User: The target is a glutaredoxin domain-containing protein from Bacillaceae: MNILYMMDGCTRCHKAKKYLEAKGTPFTEINILEEPHTASTLMELIGEVYTPVFVTDKKILKGDEILEYEKEAT

The starting binder is a nanobody: EVQLVESGGRLVRTGGSLRLSCAASGFTDGILAMGWFRQAPGKEREVVAAIFFFNGGTWHADSVKGRFTISRDNAKNTVYLQMNSLKPEDTAVYYCAAWYHDYDTGENQRYWGQGTQVTVSS

Here is the predicted structure of the unmutated complex.
């Protein structure tokens, strides 16, 4: 399952979301302000509270790295 | 219930500094995060900075990174936004927000302040 950690009102998050949607990449959004405990998940995953972060079964992508993501075979 | 009161917004010149305050009152023990949003005329509201109470982590938008700093006074449930190197593009109404978890009901709630105007002149 693919997860996009984001925040409402986050401009760089909006760019990442639109890119993934345009590529047809399936994902679930988690708004870390609406679920603040997930900020601790980001600390564990990447060592900081940062959005956007895109997590797949194989990769963790941060910020503009997401804009180069290509779907991979499962 | 939580009430948020912003203060500190005013007119400043380009290159100036300003510190915004947001005091939370009421049943504040359930607050998990607080943040600053801004909205300029004709623009959508954007998140500027946030602080997560559980781990003390902070988040800042790219447009303000290195210039604005969110901080918290734990003793008063007050968050601050220190704004340095202000630009005309920073002109907006700044809103404080809090994300609250009600441990009795399990519901999450969001509270907003009334907003404080920041104007940066040439």
């Amino acid at each position: 399952m693919n997860i996009l950690y984001m925040m409402d009102g986050c401009t760089r998050c909006h760019k990442a979301k639109k890119y993934l949607e345009a590529k047809g990449t399936p994902f679930t959004e988690i708004n870390i302000l609406e679920e603040p405990h997930t900020a601790s998940t980001l600390m564990e995953l990447i060592g900081e509270v940062y959005t956007p972060v895109f997590v797949t079964d194989k990769k963790i992508l941060k910020g503009d790295e997401i804009l180069e993501y290509e779907k991979e075979a499962t | 219930e939580v009430q948020l009161v912003e203060s500190g917004g005013r007119l400043v010149r380009t290159g100036g500094s300003l510190r915004l305050s947001c005091a939370a009152s009421g049943f504040t023990d359930g607050i998990l995060a607080m943040g600053w949003f801004r909205q300029a005329p004709g623009k959508e509201r954007e998140v500027v900075a946030a602080i997560f109470f559980f781990n003390g982590g902070t988040w800042h938008a790219d447009s303000v990174k290195g210039r604005f700093t969110i901080s918290r006074d734990n003793a008063k449930n007050t968050v601050y936004l220190q704004m340095n190197s202000l630009k005309p593009e920073d002109t907006a109404v700044y809103y404080c927000a809090a994300w609250y978890h009600d441990y009795d009901t399990g519901e999450n709630q969001r509270y907003w302040g009334q907003g404080t105007q920041v104007t940066v002149s040439s």

Where does it sit?

Reply: It covers target loops and helices around Met7 to Arg12, Ile32 to Ser40, and Val49 to Thr51. Numbering runs sequentially along each chain, not by an antibody scheme. All three binder CDRs make contact, as do framework residues Val47, His60 and Asp62. The structures and binding effects here are computed estimates that would need experimental confirmation.

User: Does the binder mutation W99V help or hurt?

Reply: It is predicted to help, and becomes the baseline. In CDR3, Trp99 lies against target Leu33 and Glu34, hydrogen-bonding to the latter. Valine gives up that bond and touches target Leu33 and Pro36, while binder Arg110 gains contact with Leu33 and a salt bridge to target Asp8. The smaller side chain may leave the arginine room to settle.

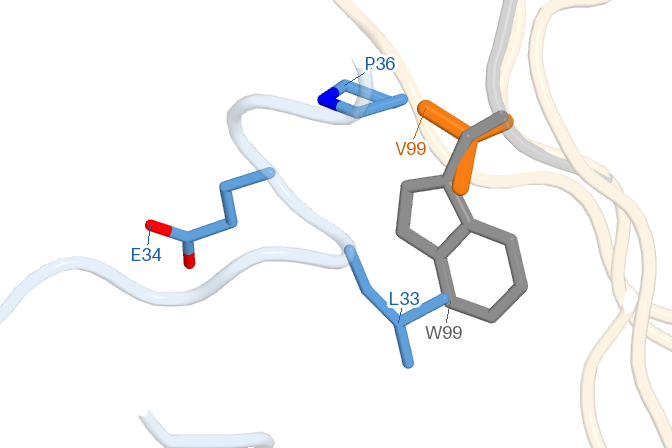
W99V, with the old side chain gray, the new one orange, and target Leu33, Glu34 and Pro36 blue. Here and below, any dashes link polar atoms that lie close in one sampled model; the discussion ignores those that don't recur across predictions.

User: Predict the consequence of R110P for target engagement.

Reply: Probably weaker engagement, so the baseline stays. Arg110 in CDR3 pairs with target Asp8 and rests on Leu33, whereas proline makes no lasting contact. Losing charge and reach is the likely cost.

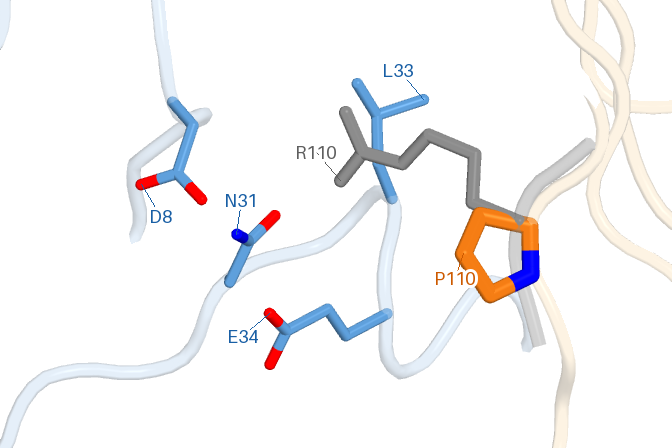
R110P beside target Asp8, Leu33 and Glu34.

User: Does the A33I, N55L variant bind less or more avidly than the baseline?

Reply: More avidly, by prediction, and both mutations carry forward. Binder Ala33 in CDR1 and Asn55 in CDR2 only graze the target. Isoleucine reaches target Leu33, and leucine settles against target Ala39 and Ser40. Added nonpolar contact plausibly explains the gain, though neither mutation can be credited alone.

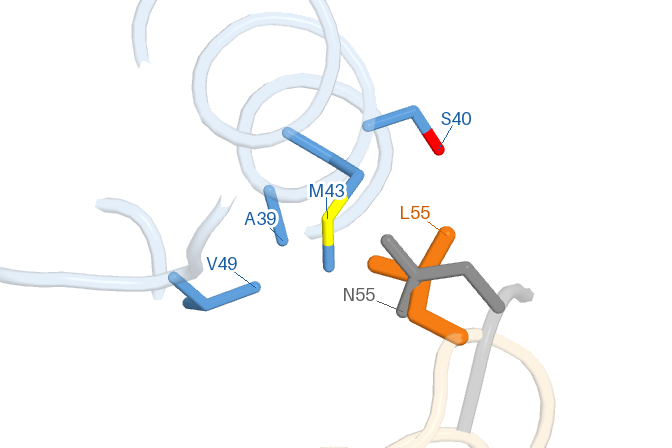
N55L beside target Ala39, Ser40 and Met43.

User: Do I33A, L55N and T58G together help or hurt?

Reply: They are predicted to hurt, and are dropped. Binder Ala33 touches target Pro36 instead of Leu33, and Asn55 only skims the helix that leucine rests on. Binder position 58 hardly meets target Val49 either way, so undoing the previous pair seems the likelier cause.

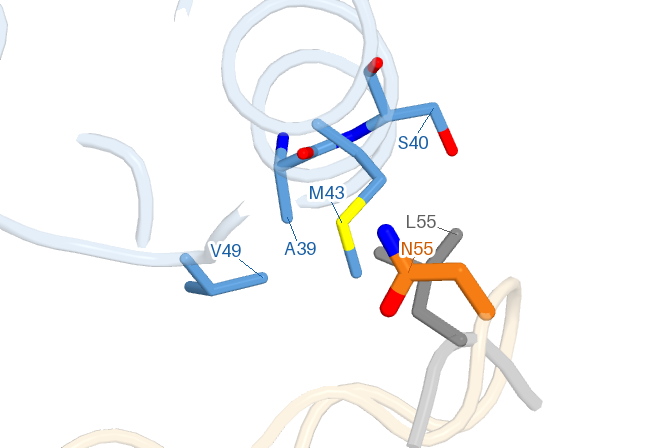
L55N near target Ala39, Ser40 and Met43.

User: What do L55T, V99L and R110Y mean for engagement?

Reply: Probably much weaker engagement. Binder Thr55 still meets the target helix, but Leu99 loses target Leu33. Tyr110 hydrogen-bonds to that leucine's backbone while forfeiting arginine's salt bridges to target Asp8 and Glu34. The lost charge pairing may matter most, though this trial cannot isolate it.

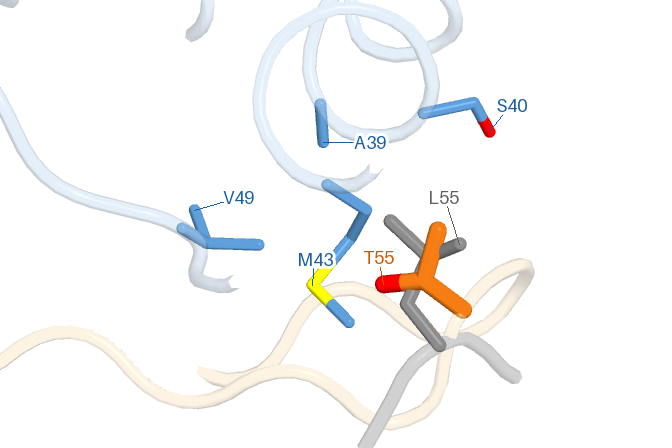
L55T beside target Ala39, Ser40 and Met43.

User: With F52V, T58I and W59Y, is binding less or more avid?

Reply: Far less avid, as modelled. In CDR2, Trp59 lies across target Met7, Cys10, Arg12 and Tyr50 and hydrogen-bonds to Thr51. Tyrosine picks up target Val49 but loses Cys10, Arg12 and Thr51, and binder His60 loses its backbone bond to Arg12. Binder Val52 also lets go of target Ile32, while Ile58 stays peripheral. The smaller side chains at 52 and 59 may underfill this surface.

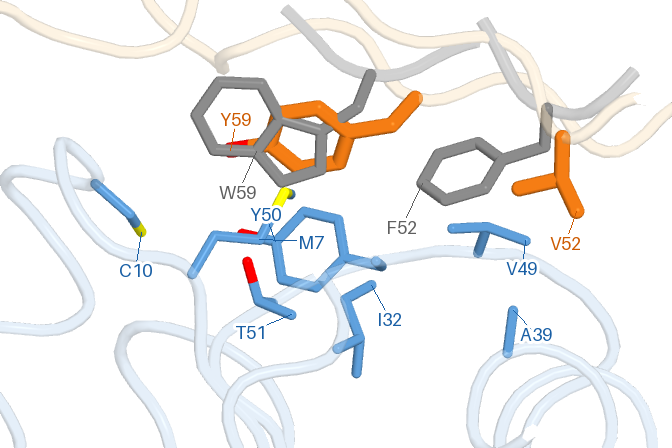
W59Y and F52V among target Met7, Cys10, Ile32, Val49 and Thr51.

User: Does combining I33S, T105G and R110K help or hurt?

Reply: It hurts greatly in the prediction. Binder Lys110 keeps the salt bridge to target Glu34 but not Asp8, suggesting that charge alone cannot replace arginine's broad, forked tip. Binder Ser33 trades packing against target Leu33 for a bond to its backbone, and position 105 in CDR3 has no stable contact either way. Binder Trp59 and His60 also lose target Arg12.

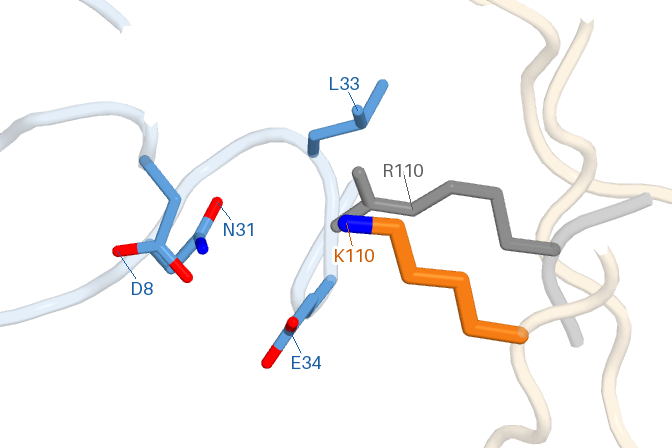
R110K beside target Asp8, Leu33 and Glu34.

User: Predict how F52Y, T58S and R110F affect engagement.

Reply: Probably weaker engagement. Binder Tyr52 adds a hydrogen bond to the backbone of target Ile32, and Ser58 remains marginal. Phe110 keeps target Leu33 but cannot form salt bridges, and binder Val99 loses its packing. Those losses apparently outweigh the new bond.

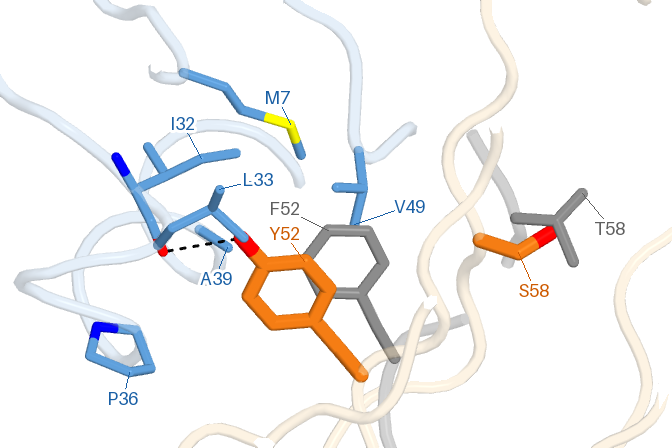
F52Y and T58S near target Ile32, Pro36, Ala39 and Val49.

User: Does the F52M, G56D, V99M variant bind less or more avidly?

Reply: More avidly, by prediction, making it the new baseline. Binder Met52 keeps target Ala39 and Val49 but releases Ile32, Met99 retains target Leu33, and Asp56 in CDR2 just brushes target Met43. Meanwhile, binder Leu32 and Phe54 gain target His37, and Phe54 also gains Pro36. Flexible methionines may let their neighbours fit better, but the individual contributions are unresolved.

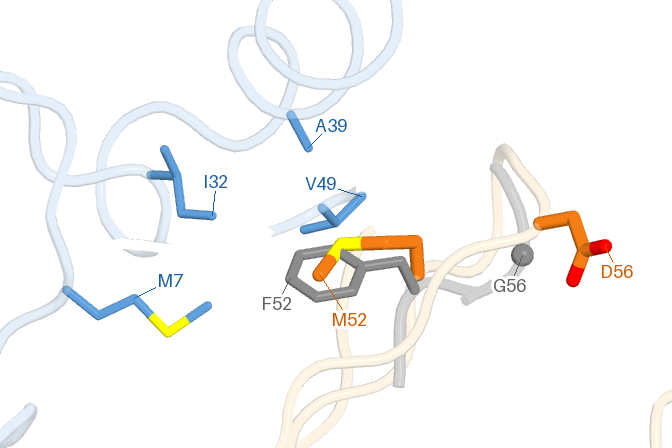
F52M and G56D near target Ile32, Ala39 and Val49.

User: Do F54Y, W59Y and R110Y help or hurt?

Reply: They are predicted to hurt badly, and no reliable bound arrangement emerges. In the baseline, binder Phe54 covers target Pro36 and His37, Trp59 bonds to target Thr51, and Arg110 pairs with the target's acids. Disrupting any of these could contribute.

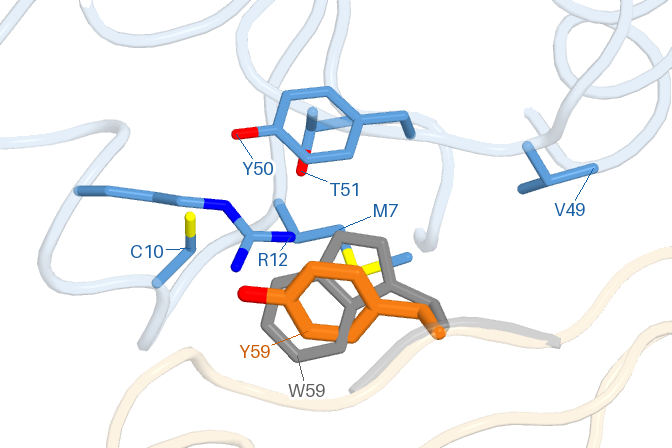
W59Y laid onto the baseline pose, near target Met7, Cys10, Arg12 and Thr51.

User: What happens to engagement with W59D, M99F and N108M?

Reply: It is probably much weaker, and the binder cannot be placed with confidence. Aspartate lacks Trp59's broad ring, phenylalanine may fit target Leu33 differently from Met99, and methionine lacks the amide of Asn108, a CDR3 residue that bonds to the backbone of target Glu34. These remain possible causes only.

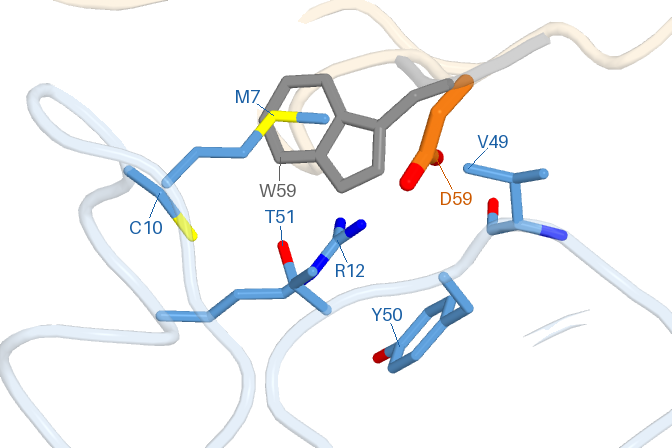
W59D overlaid on the baseline pose, near target Met7, Arg12 and Tyr50.

User: Is binding less or more avid with D56S and R110G?

Reply: Far less avid, as computed, with no trustworthy pose. Binder Asp56 makes little contact to begin with, so removing Arg110's salt bridges is the more plausible explanation.

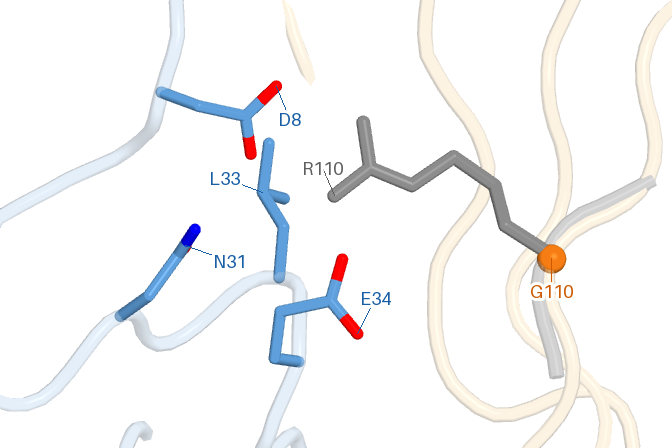
R110G placed on the baseline pose, beside target Asp8 and Glu34.

User: Do I33A, M52F and N108S help or hurt?

Reply: They are expected to hurt considerably. Binder Phe52 regains target Ile32, but Ala33 loses target Leu33, and Ser108 no longer bonds to target Glu34. Binder Trp59 and His60 also lose target Arg12. Alanine and serine may simply be too short.

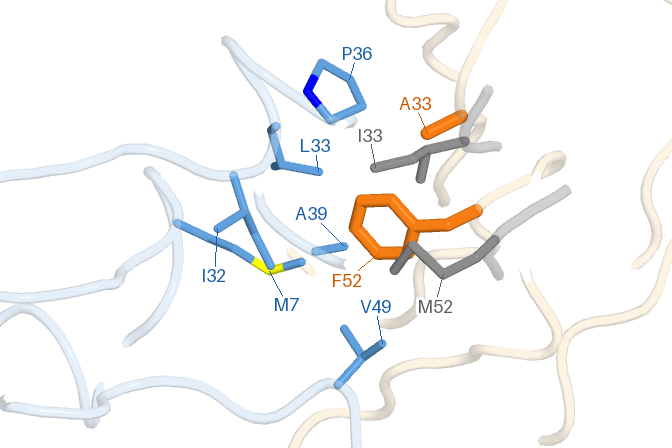
M52F and I33A among target Ile32, Leu33, Pro36 and Val49.

User: Predict the consequence of N108I alone.

Reply: Probably much weaker engagement, with no dependable pose. Isoleucine's side chain cannot replace the hydrogen bond from binder Asn108 to the backbone of target Glu34. This trial isolates the position, although the cause could be the missing bond, the branched shape or an altered loop.

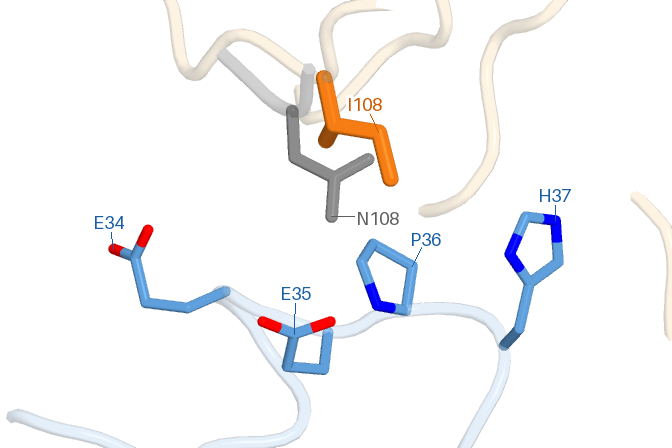
N108I laid onto the baseline pose, near target Glu34, Glu35 and Pro36.

User: Does the I33A, L55N variant bind less or more avidly than the baseline?

Reply: Much less avidly, by prediction. Binder Ala33 keeps target Pro36 but loses Leu33, while Asn55 loses target Ser40 and scarcely reaches Met43. Binder Leu32 and Phe54 also lose target His37, suggesting that the larger pair supports neighbouring contacts too.

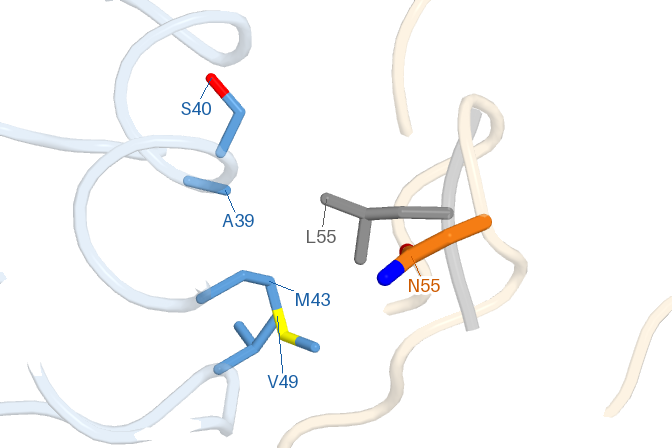
L55N beside target Ala39, Ser40 and Met43.

User: Do L32M, A50V and R110N help or hurt?

Reply: They hurt severely in the prediction, leaving the pose uncertain. In the baseline, Leu32 in CDR1 rests on target Pro36 and His37, and Ala50 in CDR2 grazes target Met7. Neutral Asn110 cannot keep arginine's salt bridges, a likely cost, but the other mutations may contribute.

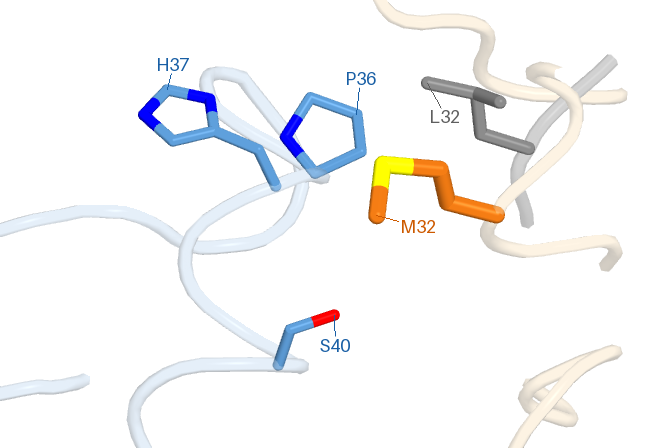
L32M beside target Pro36, His37 and Ser40.

User: Which design is best overall?

Reply: The one carrying A33I, F52M, N55L, G56D and W99M. It is predicted to bind far better than the start, with a confidently modelled interface.

Its sequence is: EVQLVESGGRLVRTGGSLRLSCAASGFTDGILIMGWFRQAPGKEREVVAAIMFFLDGTWHADSVKGRFTISRDNAKNTVYLQMNSLKPEDTAVYYCAAMYHDYDTGENQRYWGQGTQVTVSS

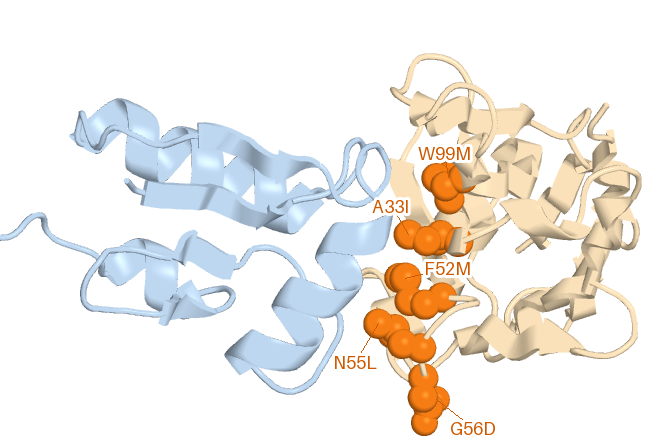
The final complex, with the target pale blue, the binder pale orange, and side chains that differ from the start as orange spheres.

User: What does this target want from a binder?

Reply: The predictions favor nonpolar packing held by specific polar contacts. Binder Arg110 pairs with target Asp8 and Glu34, and Asn108 bonds to the Glu34 backbone; single mutations support keeping both. Binder Trp59 spans target Met7, Cys10, Arg12 and Tyr50 and bonds to Thr51, though its evidence comes from combined mutations. Framework Val47 holds the target loop around Gly9, and framework His60 and Asp62 engage target Arg12, all untested by mutation.

From target Leu33 through Val49, the predictions favor hydrophobic binder side chains: Ile33 with Leu55, and Met52 and Met99 alongside Leu32 and Phe54. They argue against tryptophan at binder position 99, returning to alanine and asparagine at 33 and 55, shrinking Trp59, or replacing Asn108 or Arg110.